A phenylalanine on a loop, followed by a pair of glycines, is the landmark of this site on a YigZ family protein from the Bacteroidota/Chlorobiota group. The binder is a 70-residue minibinder. All structures and binding outcomes here come from computation, and none has been measured.

Target sequence: MSDTYRTIDESARAEQTVEGSRFLAEAMPVSDRRAVTECIETICEREHKATHHCTAYRLGREGEDFRYDDDGEPSGTAGKPILRQIDARDLTNTLVVVTRYFGGTELGTGGLARAYGDAASAALDRASLVERVVRTPVRVRFDYDDTAPAEQVLRQFDTEVQESTYTDVTTLTVGVRPSEVEAFVDAFTNALSDRGELLGVGG

Starting binder: NEEERREIREFFERLIARMKESGMDPEQIADIERMFEEAMAAGKSVDSLYYFLSNVIHIFEKFLRYVARQ

Co-folded model of the target and the binder:
């Protein structure tokens, strides 16, 4: 189990022409299914004259949430070749859309698979691959009087405050590396002499 | 055969008429017409022509969905 995952830093595009058909590939960083849907909708509206908008994505630190879509191409000839290119680079939180403008020439299933795969590959080769830290959300609550010891624990670990709410108490969602979660919870409990509350771990 | 090719042309012409009536971009329609005539002139098989038509139908369906959202 790694504390990190691979993704792309910024969107990248490439275009290829095969037998008169144009294949415009876009690789985009995405964090959840809503972002995926919004990106696909934006591209479909921009490229509304195109014949197909074929897609593939992986989400989650292990790439566990994935889909591909042939969008009217023969089954397995577009989305799956695109997904293979994402997988060849061990990427997650990555969406690739390949837009095809039909050029009048039939490519056959082998030709389609190569065209979609090559377009996706070209876009991904233009992207900057980055490693990011997994942040397991740990929700904690503590009184104002415990702010100093709570902040000391946060500084002791590689943490990122993801949410904060200040009422008569402080409630934080703290992003903690998975390998450090147990130690973080122990340190938090000890530093506050069991006065604070652990509201939950995971997300 | 010639009868099947004639039927394909008649269907294509009706499809084009529907695309024009729906307000599709005239330049896009002209490109599709050019590609169809090139396929016919090249002697493409009936199966290849049906494949061509399926792509045109798909383009038109995407257009109709696009305008419905506007």
């Amino acid at each position: 189990m790694s504390d990190t995952y691979r993704t792309i830093d910024e969107s990248a595009r490439a275009e290829q022409t095969v037998e008169g058909s144009r294949f415009l590939a876009e690789a985009m960083p995405v964090s959840d299914r809503r972002a995926v849907t919004e990106c696909i909708e934006t591209i479909c509206e921009r490229e509304h004259k195109a014949t197909h908008h074929c897609t593939a994505y992986r989400l989650g630190r292990e790439g566990e949430d994935f889909r591909y879509d042939d969008d009217g191409e023969p089954s397995g000839t577009a989305g799956k070749p695109i997904l293979r290119q994402i997988d060849a680079r061990d990427l997650t939180n990555t969406l690739v859309v390949v837009t095809r403008y039909f050029g009048g020439t039939e490519l056959g299933t082998g030709g389609l698979a190569r065209a979609y795969g090559d377009a996706a590959s070209a876009a991904l080769d233009r992207a900057s691959l980055v490693e990011r830290v997994v942040r397991t959300p740990v929700r904690v609550r503590f009184d104002y009087d415990d702010t100093a010891p709570a902040e000391q624990v946060l500084r002791q670990f590689d943490t990122e405050v993801q949410e904060s709410t200040y009422t008569d108490v402080t409630t934080l969602t703290v992003g903690v590396r998975p390998s450090e979660v147990e130690a973080f919870v122990d340190a938090f409990t000890n530093a506050l002499s069991d006065r604070g509350e652990l509201l939950g771990v995971g997300g | 055969n010639e009868e099947e090719r004639r039927e394909i042309r008649e269907f294509f012409e009706r499809l084009i008429a529907r695309m024009k009536e729906s307000g599709m971009d005239p330049e896009q329609i002209a490109d599709i017409e050019r590609m169809f005539e090139e396929a016919m002139a090249a002697g493409k098989s009936v199966d290849s022509l049906y494949y061509f038509l399926s792509n045109v139908i798909h383009i038109f369906e995407k257009f109709l969905r696009y305008v419905a959202r506007q």

At the start, the binder's helix 3 runs across the site, with Tyr51, Phe52 and Asn55 against the target's Phe102, and His58, Ile59 and Lys62 around the target's Thr51. Each round alters the current lead, initially this design, and is compared with it.

Round 1 makes Tyr66Gly, and predicted affinity decreases sharply. Late in helix 3, the tyrosine rests against the target's Glu45 and His48, whereas the variant has no reliable placement on the target. Glycine removes the ring and tends to loosen helices, and either effect could matter.

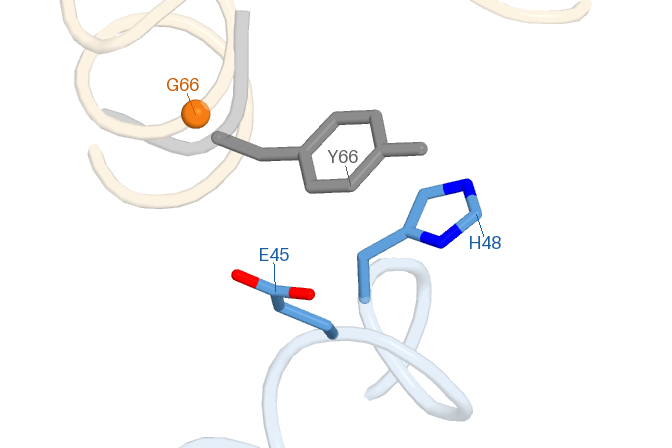
Tyr66Gly overlaid on the earlier pose near target Glu45 and His48, with the old side chain gray, the new one orange and target residues blue. Here and below, any dashes link polar atoms that lie close in one sampled model; the text follows the consensus of the predictions, so the two can differ.

With His58Tyr in round 2, the design is predicted to bind worse. The helix 3 histidine lies against the target's Thr51 and His52 and hydrogen-bonds to the backbone of Thr51 and Asp71. Tyrosine reaches Gly72 and keeps the Asp71 bond but drops the one to Thr51. The binder's Lys62 also stops packing against Thr51 and His53, and these losses may outweigh a new bond from its Tyr66 to the target's Glu45.

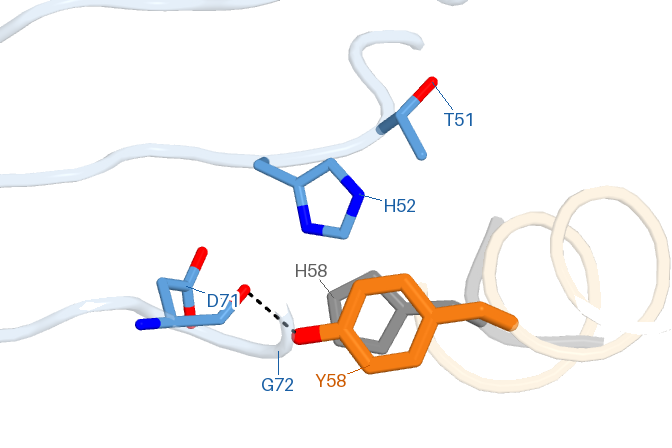
His58Tyr beside target Thr51, His52, Asp71 and Gly72.

Round 3 tries Tyr51Ile + Phe52Asn, which is far less likely to bind, by the model. Both original rings touch the target's Phe102, with Tyr51 also meeting Glu106 and Phe52 meeting Gly104. The variant finds no dependable pose. Lost aromatic packing is a plausible cause, though neither change can be singled out.

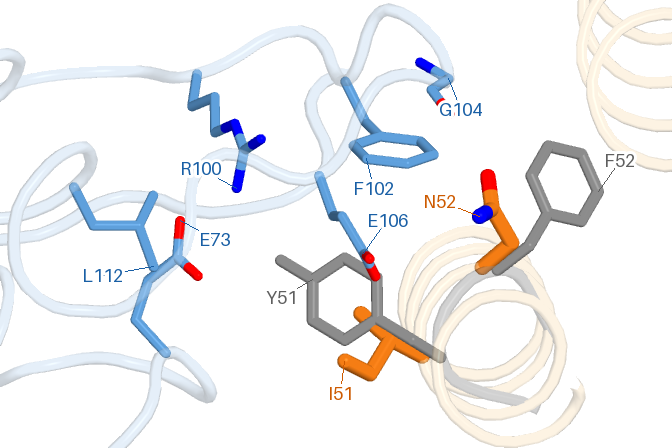
Tyr51Ile + Phe52Asn near target Arg100, Phe102, Gly104 and Glu106.

In round 4, Asn55Glu makes the modelled interaction stronger and becomes the current lead. Like asparagine, this mid-helix glutamate hydrogen-bonds to the target's His52 and touches Phe102, but it leaves Thr51 and sits near the like-charged Glu73. A longer, charged side chain may be a better partner for His52, although the contacts alone do not clearly explain the gain.

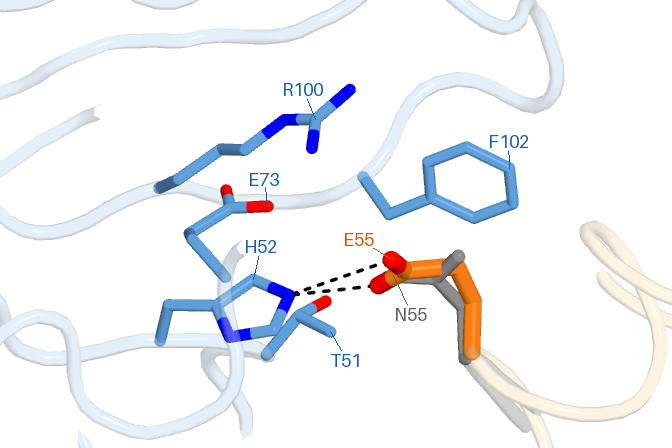
Asn55Glu among target Thr51, His52, Glu73, Arg100 and Phe102.

Round 5 brings Phe52Trp, and predicted affinity decreases. Tryptophan covers the same target residues, Phe102 and Gly104, but the neighboring binder Tyr51 loses a hydrogen bond that it makes to the target's Arg100 in the current lead. The bulkier ring may nudge this end of the interface out of position.

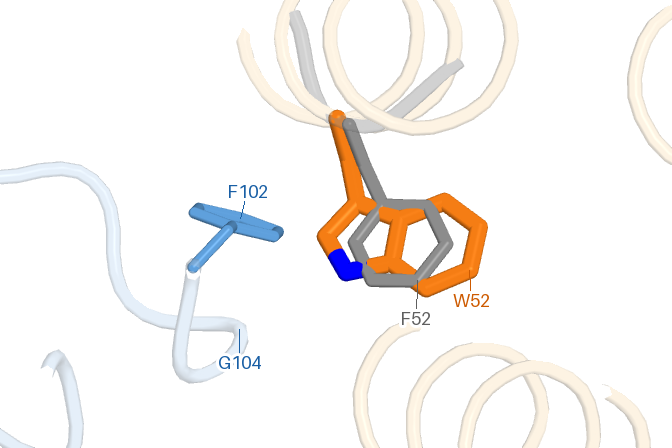
Phe52Trp against target Phe102 and Gly104.

Tyr66Leu, in round 6, is predicted to bind much worse. The current lead's tyrosine leans on the target's His48, and with leucine the model cannot settle on a complex. Since leucine suits helices well, this result and the glycine one together suggest that the tyrosine side chain itself matters.

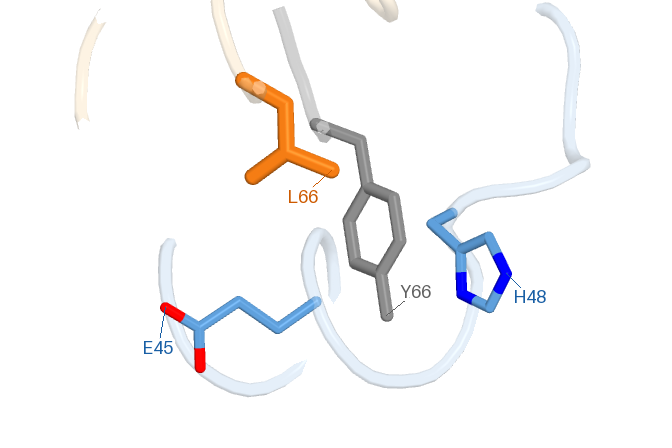
Tyr66Leu near target Glu45 and His48.

Round 7 combines Arg18Glu + His58Tyr, and predicted affinity increases, so both enter the current lead. Binder position 18, in helix 1, has no lasting contact with the target before or after. Tyr58 packs along the target's Thr51, His52, Asp71 and Gly72, hydrogen-bonding to the Asp71 side chain and the backbone of Asp71 and Gly72. The binder's Lys62 again gives up some packing. Tyrosine is better connected than in round 2, but both Glu55 and Glu18 are new since then, so the credit cannot be assigned to one change.

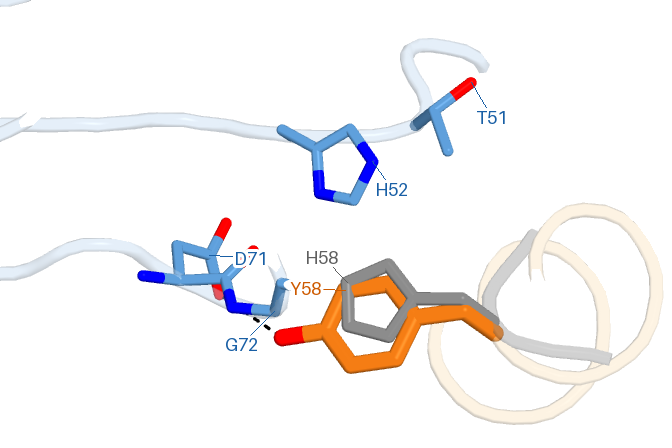
His58Tyr with target Thr51, His52, Asp71 and Gly72.

With Gln28Leu in round 8, the modelled interaction gets much weaker. This helix 2 glutamine lies against the target's Lys49 and hydrogen-bonds to its backbone. Leucine is similar in size but cannot make that bond, which may be why no convincing pose remains.

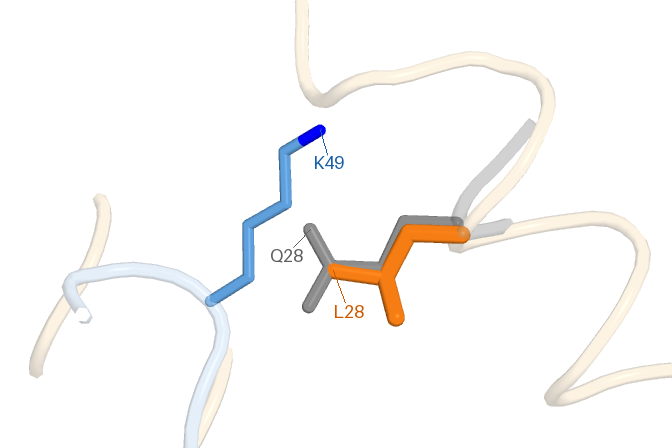
Gln28Leu next to target Lys49.

Round 9 pairs Glu55Asp + Tyr58Glu, and the design is much less likely to bind, by the model. No reliable complex emerges. The shorter aspartate may struggle to reach the target's His52, while glutamate replaces the ring's packing with a negative charge near the target's Asp71. Either could be responsible.

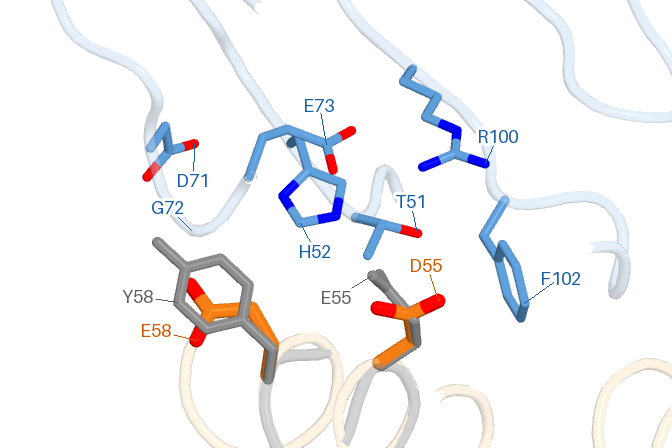
Glu55Asp + Tyr58Glu overlaid on the earlier pose near target His52, Asp71, Gly72 and Glu73.

For Lys44Arg + Phe52Glu in round 10, predicted affinity decreases steeply. Lys44 sits in a binder loop with no persistent target contact, while Phe52 covers the target's Phe102 and Gly104. The variant's placement is uncertain. Putting a charge on that nonpolar patch is the likelier cause, though it is not tested alone.

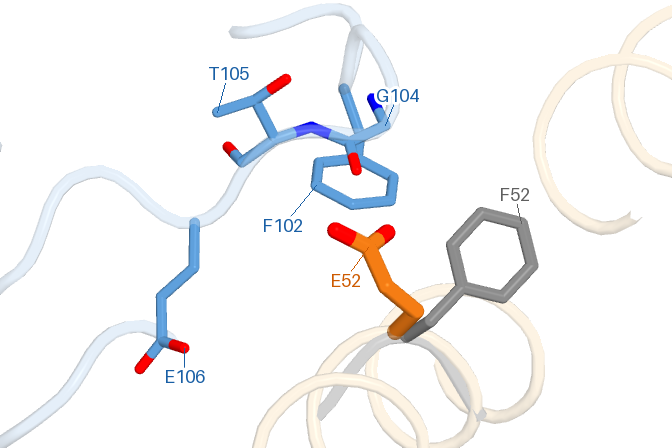
Phe52Glu overlaid on the earlier pose near target Phe102, Gly104, Thr105 and Glu106.

Round 11 makes Pro26Glu + Met35Glu in helix 2, and the result is predicted to bind far worse. Pro26 has no regular partner on the target, and Met35 rests on the target's Gly103. The model no longer places the binder with confidence. Glutamate may be a poor cover for the glycine loop, but removing proline could also alter the start of the helix.

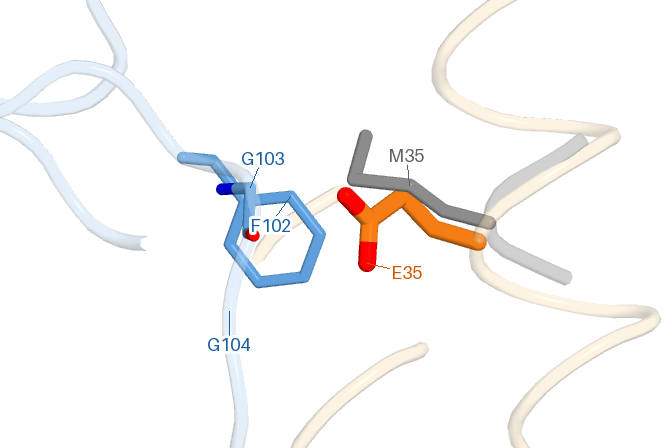
Met35Glu near target Phe102, Gly103 and Gly104.

In round 12, Tyr51Arg + Tyr58Thr leaves the modelled interaction far weaker. Arg51 forms a salt bridge with the target's Glu106 but loses the tyrosine's contacts with Phe102 and Arg100. Thr58 touches only the target's Thr51. Elsewhere, the binder's Glu55 pairs with Arg100, its Lys62 packs against Thr51 and its Gln70 hydrogen-bonds to Glu45. These additions apparently cannot make up for the missing rings.

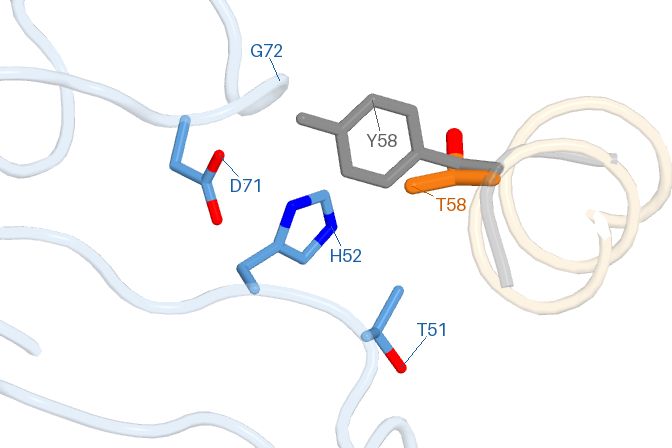
Tyr58Thr near target Thr51, His52, Asp71 and Gly72.

Round 13 tries Tyr51Met + Glu55Asn, and predicted affinity decreases greatly. The variant lacks a trustworthy pose. Methionine has neither a ring to set against the target's Phe102 nor a hydroxyl for Arg100, and asparagine shortens and neutralizes the partner of His52. This round alone cannot separate the effects.

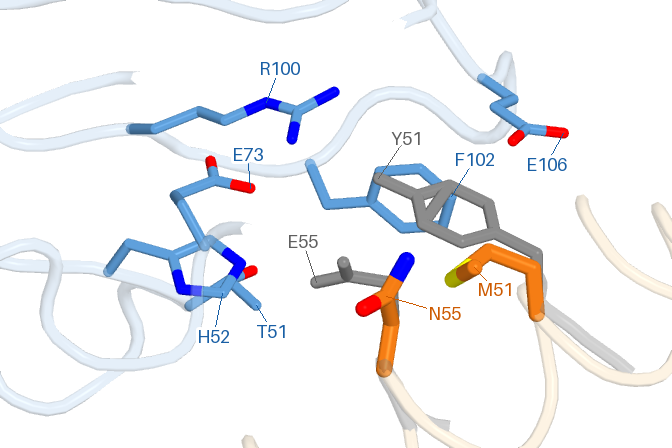
Tyr51Met + Glu55Asn overlaid on the earlier pose near target His52, Arg100, Phe102 and Glu106.

Glu55Asn by itself, in round 14, is also far less likely to bind, by the model. Asparagine still touches the target's Phe102 but makes no bond to His52, and the binder's Tyr58 loses its bond to the Gly72 backbone. Asparagine does reach His52 in the starting design, so positions 55 and 58 appear coupled. Glutamate may help seat the tyrosine, which would fit the contrast between rounds 2 and 7.

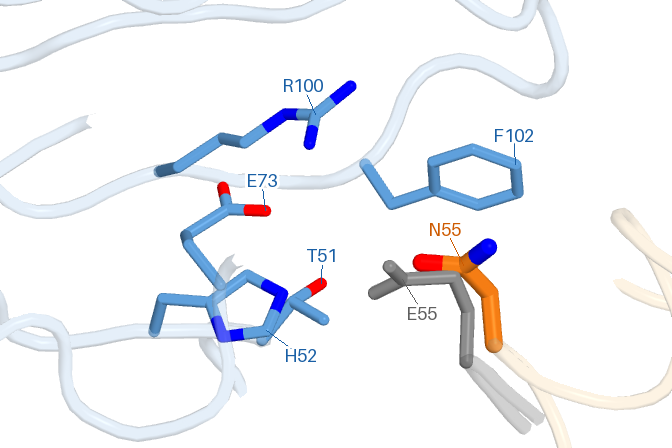
Glu55Asn among target Thr51, His52, Glu73, Arg100 and Phe102.

Round 15 makes Ile59Leu, which is predicted to bind better and becomes the current lead. Both side chains pack from helix 3 against the target's Thr51, so the contacts do not account for the gain. Leucine may fit more comfortably, or its greater helix preference may help.

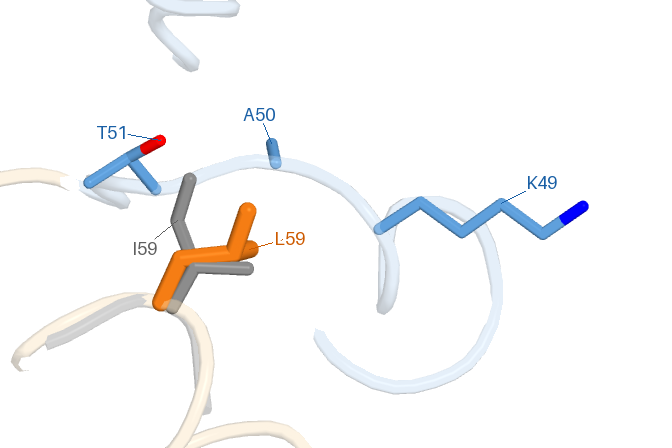
Ile59Leu beside target Lys49, Ala50 and Thr51.

The best design overall carries Arg18Glu + Asn55Glu + His58Tyr + Ile59Leu. It is predicted to bind far better than the start, and its interface is modelled with confidence.

Final binder: NEEERREIREFFERLIAEMKESGMDPEQIADIERMFEEAMAAGKSVDSLYYFLSEVIYLFEKFLRYVARQ

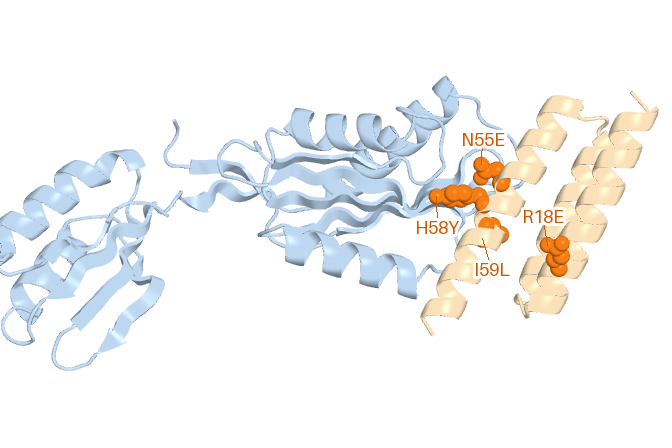
The whole final complex, with the target pale blue, the binder pale orange and side chains that differ from the start as orange spheres.

For this target, the predictions favor a helix that sets aromatic rings against Phe102: tyrosine at binder position 51, which also bonds to Arg100, and phenylalanine at 52. They favor glutamate at 55 for the target's His52, together with tyrosine at 58 for Asp71 and Gly72. Further along, leucine at 59 suits the target's Thr51, and tyrosine at 66 suits His48. Binder Gln28 supplies a hydrogen bond to the Lys49 backbone. Binder Asp25 and Lys62 form salt bridges with the target's Lys49 and Asp71, and Met35 covers Gly103, though none of these is varied alone.

The predictions argue against tryptophan at 52, glycine or leucine at 66, leucine at 28, and asparagine at 55, especially alongside Tyr58. Variants that trade the rings at 51, 52 or 58 for nonaromatic side chains all fare much worse in the model, even when new salt bridges form, although each of those changes comes paired with another.